# Mutating a nanobody against the UPF0235 protein glr3835

The target was the UPF0235 protein glr3835 from Gloeobacterales.

Target sequence: MRSPLPPMPDPEAFPPGAVSVDAGGITLTVWAQPRASCSEVVGWQQNAFKVRLAAPPVEGKANAECVALIAAFFGVPRRQVSLVQGQQGRHKKIRIEAPADLLLVALQKLS

Starting nanobody, numbered sequentially along the chain: QVQLVESGGGLVQPGRSLRLSCAASGYDISDSILAWYRQAPGKQRELVASILPAGITAYADSVKGRFTISRDNGKNTVYLQMNSLKPEDTAVYYCNVGYGTYWGQGTQVTVSS

The two are predicted to dock like this:
Amino acid sequence: MRSPLPPMPDPEAFPPGAVSVDAGGITLTVWAQPRASCSEVVGWQQNAFKVRLAAPPVEGKANAECVALIAAFFGVPRRQVSLVQGQQGRHKKIRIEAPADLLLVALQKLS
Amino acid sequence: QVQLVESGGGLVQPGRSLRLSCAASGYDISDSILAWYRQAPGKQRELVASILPAGITAYADSVKGRFTISRDNGKNTVYLQMNSLKPEDTAVYYCNVGYGTYWGQGTQVTVSS
Repeated sequence: MRSPLPPMPDPEAFPPGAVSVDAGGITLTVWAQPRASCSEVVGWQQNAFKVRLAAPPVEGKANAECVALIAAFFGVPRRQVSLVQGQQGRHKKIRIEAPADLLLVALQKLS
Repeated sequence: QVQLVESGGGLVQPGRSLRLSCAASGYDISDSILAWYRQAPGKQRELVASILPAGITAYADSVKGRFTISRDNGKNTVYLQMNSLKPEDTAVYYCNVGYGTYWGQGTQVTVSS
């Protein structure tokens, strides 16, 4: 009998470059739309994980709101979520430090 | 001090149902992803079901359609309704809060004729 490894959702089930996985969590490419009427997670659109942000496109405010929204949506402590790339653009790479299996299953359900 | 107390396990015949509960104290579950895991003897712990703060759920393929995870934030409790139980569901079931940080002691579910 072979020792089974638990299957993890295949990162290729997501748009190219949208999700990367490592031992400590995932990095998610987020498409952030500022100046929305409210902050909300939209889900998978246009090869990225889309969110709407109420904050104006002053990058400090929008970036902080994006990180906070992602943390609240996935139920991960704010300190475990960080912006790692895309501070000045709408496409942002957000690092989420939590068990990857838990995060990937949730992301797959949203697609 | 955080405590998670699972209950509702037991010995049941195949095809029957059980409802597991996990009551949390010292930690507000409202903003956390919650999960149920199980571990059968000699096997690795596996994810069974999870629920996001907004209520979106996910399930292992082996339990999809038979098990339902739910949360009651007012009672600070997460549940697992397990229908159409099979011998393969025999395991210790653990609730998890805080992304693997807080675990309950587990409740035994045994499905046997």

All structures and binding outcomes here were computed predictions, not measurements.

## Step 1: A35L and Y99I

The starting design served as the parent sequence. Its Ala35, in CDR1, only grazed the target's Leu102. Its Tyr99, in CDR3, hydrogen-bonded to the backbone of target Gly75 and lay against two target loops, at Gly75, Val76 and Pro77 and at Ala98 and Pro99.

Together, A35L and Y99I probably impaired binding severely, according to the prediction. No reliable bound pose emerged. Isoleucine lacks tyrosine's ring and hydroxyl, and leucine needs more room than alanine, so either mutation could have been responsible.

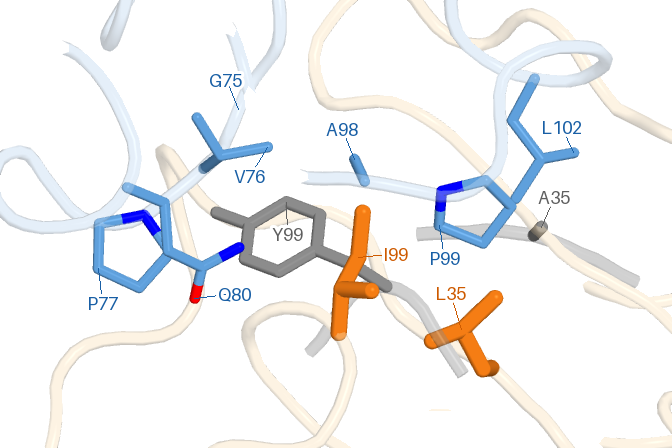
Y99I and A35L are shown near target Gly75, Val76, Pro99 and Leu102, with old side chains in gray, new ones in orange and target residues in blue. Here and below, any dashes link polar atoms that lie close in one sampled model; the discussion ignores those that don't recur across predictions.

## Step 2: I33D and I56T

In the binder, Ile33 of CDR1 rested on target Leu102, and Ile56 of CDR2 on target Phe73 and Leu110. The I33D/I56T variant looked like a far worse binder than the parent sequence in the prediction.

The complex could not be modelled with confidence. Both mutations put polar groups against hydrocarbon surfaces, and burying aspartate's charge is especially costly, although the pairing hid each one's share of the loss.

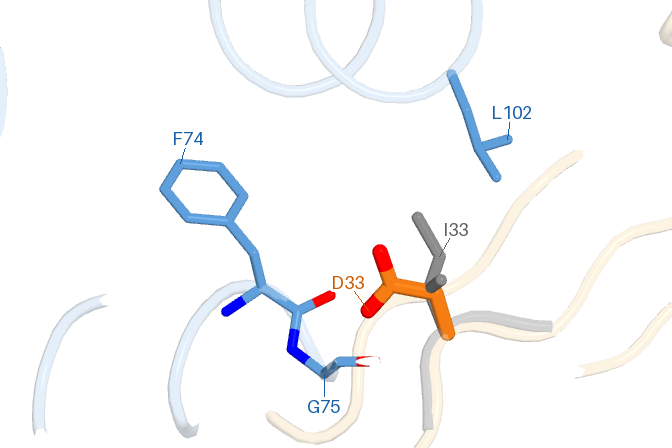
I33D is shown near target Phe74, Gly75 and Leu102, with the variant laid onto the parent's pose.

## Step 3: D31G and L52E

The binder's Asp31, in CDR1, brushed target Gly75, while Leu52, in CDR2, packed against the target's helical residues Phe73, Phe74 and Ala106. The two mutations were predicted to compromise affinity heavily.

The variant had no dependable pose. A glutamate facing phenylalanine rings seemed the likelier cause, since it would shed water without gaining a charged partner. Added flexibility from the glycine could also have contributed.

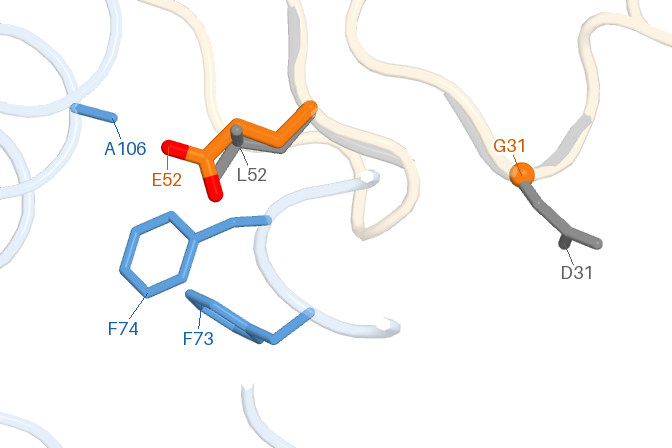
L52E and D31G are shown with target Phe73, Phe74 and Ala106, with the variant laid onto the parent's pose.

## Step 4: L52M

Here the binder's Leu52 was changed alone, again at its contact with target Phe73, Phe74 and Ala106. The modelling suggested that L52M may have rendered the binder less potent than the parent sequence.

Its placement on the target was uncertain. Methionine is hydrophobic and close to leucine in volume, but unbranched and more flexible, so this site appeared to select for shape as well as greasiness.

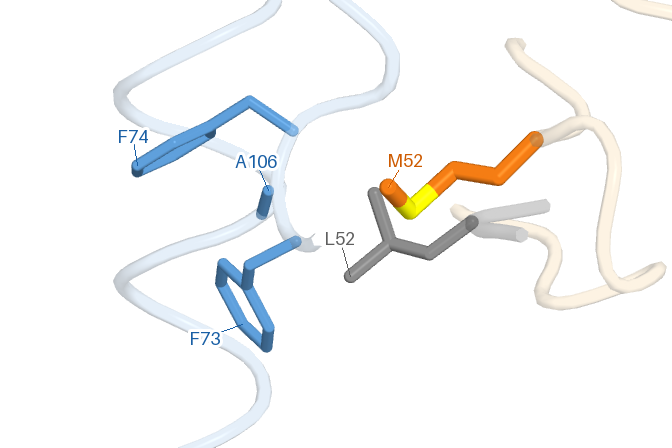
L52M is shown beside target Phe73, Phe74 and Ala106.

## Step 5: L52Y

This step offered an aromatic ring to target Phe73, Phe74 and Ala106 in place of the binder's Leu52. L52Y probably impaired binding, as computed.

Again no trustworthy pose was found. Aromatic rings can pack well together, but tyrosine may have been too long and rigid here. Leucine's compact, branched shape seemed to fit better than any of these replacements.

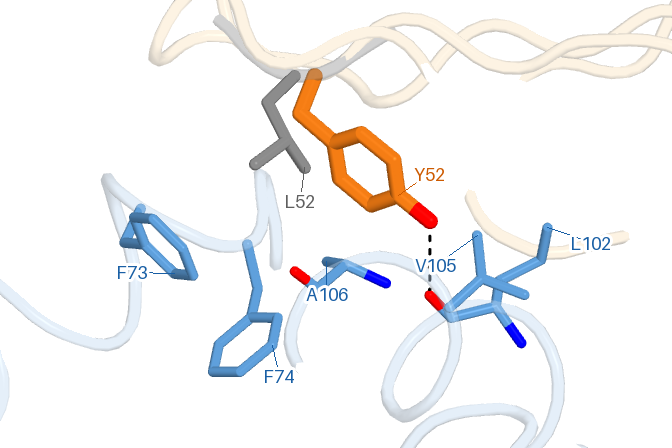
L52Y is shown among target Phe73, Phe74, Leu102, Val105 and Ala106.

## Step 6: Y99L

The binder's Tyr99, which spanned the two target loops and bonded to the Gly75 backbone, became leucine. The Y99L variant looked like a much worse predicted binder than the parent sequence.

No convincing complex was obtained. Leucine kept the hydrophobic character but could supply neither the flat ring nor a side-chain hydrogen bond, and its branched bulk may have fitted the loops poorly.

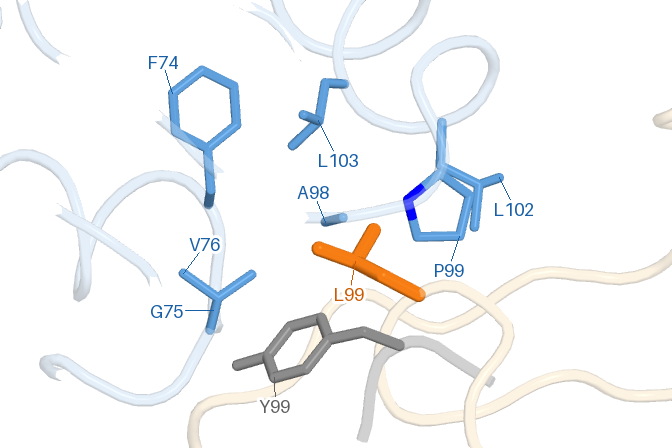
Y99L is shown near target Phe74, Gly75, Val76, Ala98, Pro99 and Leu102.

## Step 7: Y99R

Arginine next replaced the binder's Tyr99 against target Gly75, Val76, Pro77, Ala98 and Pro99. The Y99R mutation sharply compromised computed affinity for the target.

The pose was unresolved. Arginine can donate hydrogen bonds to backbone carbonyls, but its long, charged side chain presumably suited this largely nonpolar surface badly.

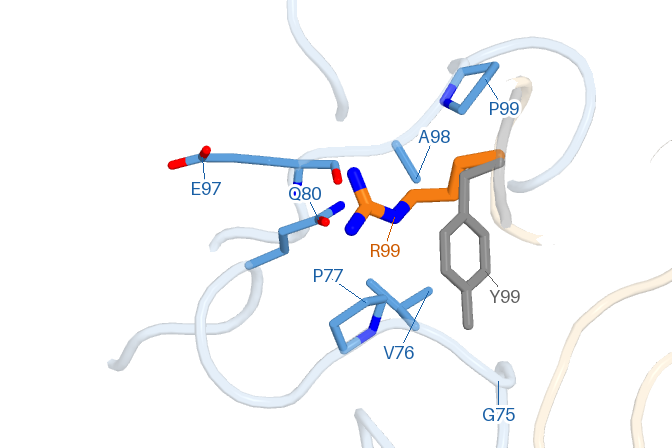
Y99R is shown near target Gly75, Val76, Pro77, Gln80, Glu97 and Pro99, with the variant laid onto the parent's pose.

## Step 8: A35F

The binder's Ala35, in marginal contact with target Leu102, became phenylalanine. By prediction, A35F may have rendered the binder far less potent than the parent sequence.

The variant did not settle into a credible pose. A light contact need not mean spare room: the ring may have crowded Leu102 or neighbouring binder residues. Such crowding could also have contributed with leucine in step 1.

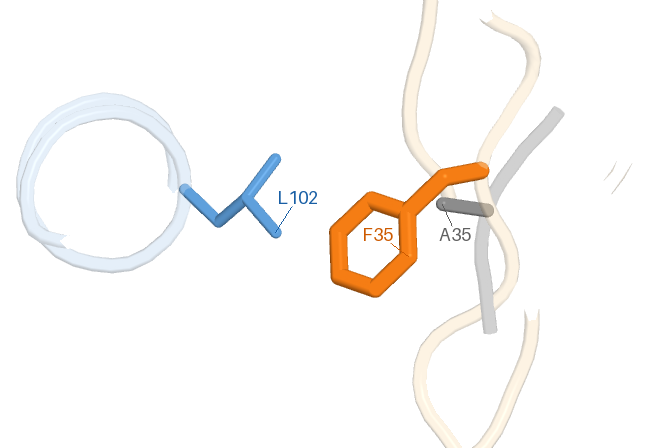
A35F is shown next to target Leu102.

## Step 9: A58L and Y99R

The binder's Ala58, in CDR2, sat against target Val105, and Tyr99 lay across the target loops. In the calculation, A58L with Y99R probably impaired binding greatly.

No bound arrangement could be trusted. Y99R had produced a large predicted loss alone, so this showed only that leucine at position 58 did not rescue it.

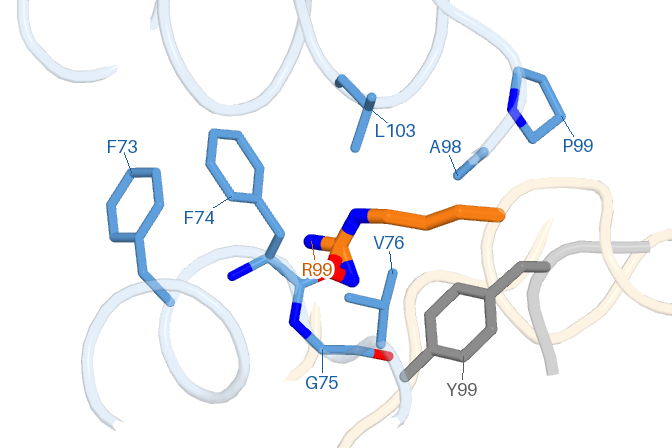
Y99R is shown near target Phe73, Phe74, Gly75, Val76, Ala98 and Pro99.

## Step 10: D31S and T57E

The binder's Asp31 grazed target Gly75, and Thr57, in CDR2, grazed target Lys109. The D31S/T57E variant looked like neither a better nor a worse predicted binder than the parent sequence.

Ser31 and Glu57 kept the same faint contacts, and the glutamate formed no steady salt bridge with the lysine. Both positions probably lay at the wet rim of the interface, where polar residues exchange cheaply. The parent sequence was retained.

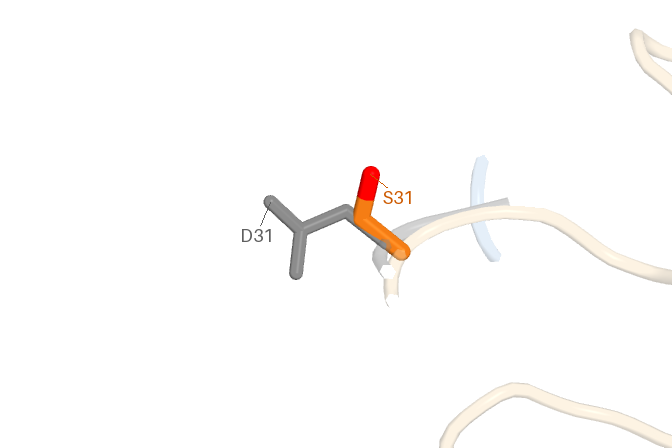
D31S is shown, with no target residue close enough to be drawn.

## Step 11: T57G and Y99N

These mutations removed the binder's Thr57 side chain, which skimmed target Lys109, and put a small amide in place of Tyr99 on the target loops. The pair was expected to compromise affinity severely.

The pose again became unreliable. Asparagine may have paid for burying polar atoms without replacing the ring's packing, and glycine may have loosened CDR2. The two effects could not be separated.

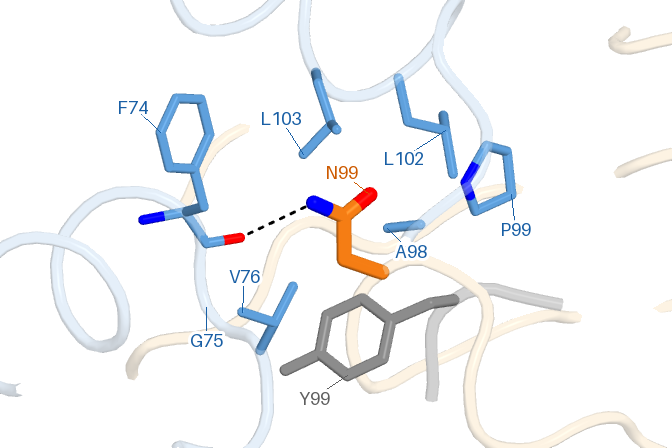
Y99N is shown near target Phe74, Gly75, Val76, Ala98, Pro99 and Leu102.

## Step 12: I33M

The binder's Ile33, which packed against target Leu102, became methionine. The prediction was that I33M may have rendered the binder more potent than the parent sequence.

Met33 still rested on Leu102, and the binder's Tyr99 gained contact with target Phe74. Methionine stays hydrophobic, unlike the aspartate of step 2, and lacks isoleucine's branch near the backbone, which perhaps let the surfaces settle closer. This variant became the parent sequence.

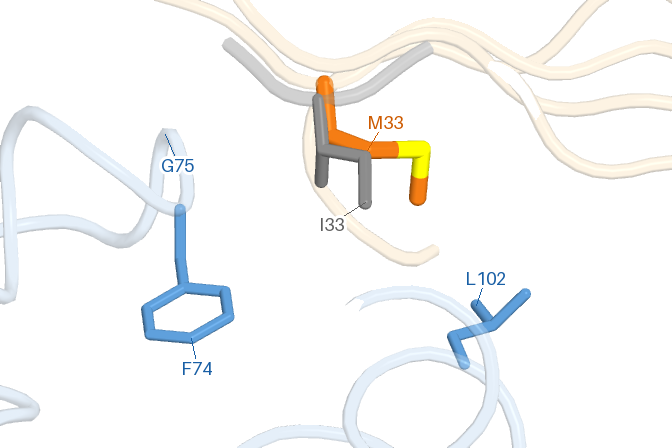
I33M is shown beside target Phe74, Gly75 and Leu102.

## Step 13: T57A and Y59Q

Both mutations fell in the binder's CDR2, where Thr57 lightly touched target Lys109 and Tyr59 had no lasting target contact. As modelled, T57A with Y59Q probably improved binding.

Ala57 remained barely in reach of Lys109, and Gln59 made no steady contact. The contacts did not explain the gain, and neither mutation could be credited alone. Both were carried forward with Met33.

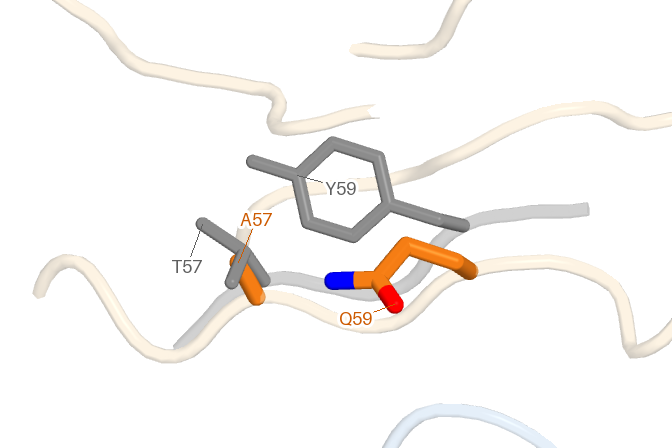
T57A and Y59Q are shown, with no target residue close enough to be drawn.

## Step 14: Y99A

In the current parent sequence, the binder's Tyr99 hydrogen-bonded to the backbone of target Phe74 and packed against target Phe74, Val76, Ala98, Pro99, Leu102 and Leu103. The Y99A variant looked like a far better binder than the parent sequence in the prediction.

Ala99 packed only against target Val76, but the binder's Met33 gained packing on target Phe74 and Gly75 and a backbone-to-backbone hydrogen bond with Gly75. The binder's Leu52 lost its contact with target Ala106, and Ile56 its contact with target Phe73.

Removing the ring apparently let the binder shift, bringing CDR1 against the target loop. Isoleucine, leucine, arginine and asparagine may have sacrificed tyrosine's interactions while remaining too bulky to allow that shift. They had all been tried alongside Ile33, however, so alanine's benefit may also have depended on Met33. Y99A joined the parent sequence.

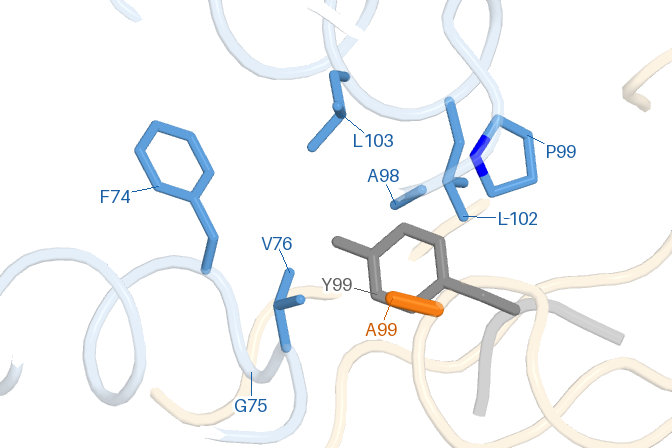
Y99A is shown near target Phe74, Gly75, Val76, Ala98, Pro99 and Leu102.

## Step 15: G98R

The binder's Gly98, in CDR3, just reached target Gly75 and Pro77. The G98R mutation was predicted to spare affinity for the target, leaving it about the same.

Arg98 packed against target Pro77, and the binder's Ala58 picked up contact with target Val105. The added packing may have been offset by the cost of restraining a long, flexible side chain. Glycine was kept.

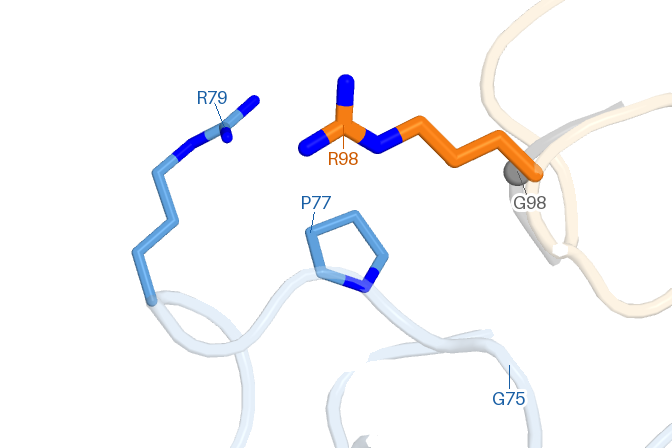
G98R is shown near target Gly75, Pro77 and Arg79.

## Step 16: M33I and A99M

The binder's Met33 packed against target Phe74, Gly75 and Leu102 and shared a backbone hydrogen bond with Gly75, while Ala99 touched target Val76. In the modelling, M33I with A99M may have rendered the binder much less potent than the parent sequence.

Met99 reached target Val76, Ala98, Pro99 and Leu102, but Ile33 barely met its former partners and the backbone bond disappeared. The binder's Tyr37 also lost its packing on target Asp101. Bulk at position 99, branching at position 33, or both may have held CDR1 away from the target. Neither mutation was kept.

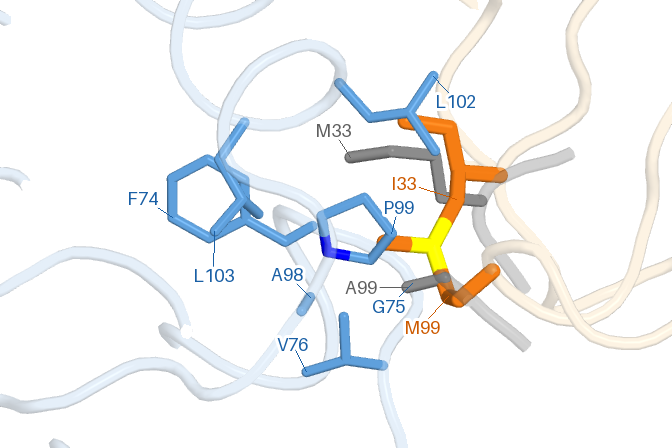
A99M and M33I are shown near target Phe74, Gly75, Val76, Ala98, Pro99 and Leu102.

## What the predictions favored

The best design came from step 14 and carried I33M, T57A, Y59Q and Y99A. It had a confidently modelled interface and was predicted to bind far better than the starting nanobody.

Final sequence: QVQLVESGGGLVQPGRSLRLSCAASGYDISDSMLAWYRQAPGKQRELVASILPAGIAAQADSVKGRFTISRDNGKNTVYLQMNSLKPEDTAVYYCNVGAGTYWGQGTQVTVSS

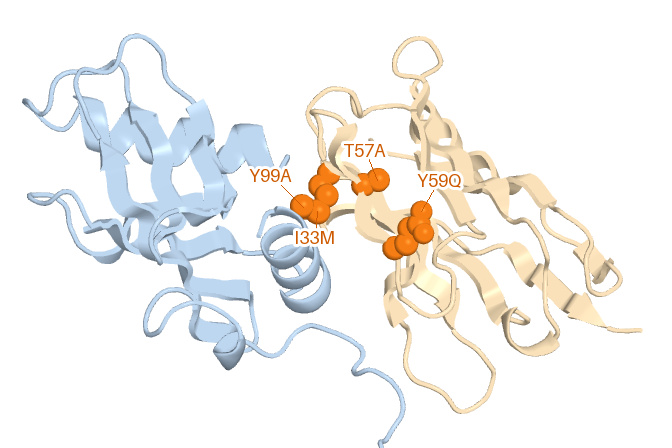
The final complex is shown with the target in pale blue, the binder in pale orange and the side chains that differ from the start as orange spheres.

The predictions favored close hydrophobic packing around target Phe73, Phe74 and Leu102, together with a backbone hydrogen bond to target Gly75. In the binder, that meant a flexible methionine at position 33, a branched leucine at 52 against both phenylalanines, and a small alanine at 99 against target Val76.

Several unchanged binder residues completed the interface. Pro53 lay on target Phe74 and Gly75, and Ala58 on target Lys109. From the framework, Tyr37 hydrogen-bonded to target Asp101, and Leu47 packed against target Asp101, Leu102 and Val105. Binder positions 31, 57 and 98 tolerated some substitutions, and Ala57 with Gln59 was favored as a pair.

The predictions argued against enlarging the binder's Ala35, replacing Leu52, placing mid-sized or charged residues at 99, and probably putting charge on the hydrophobic patch from position 33. They favored side chains that appeared to let the two backbones meet, even when a larger one touched more of the target.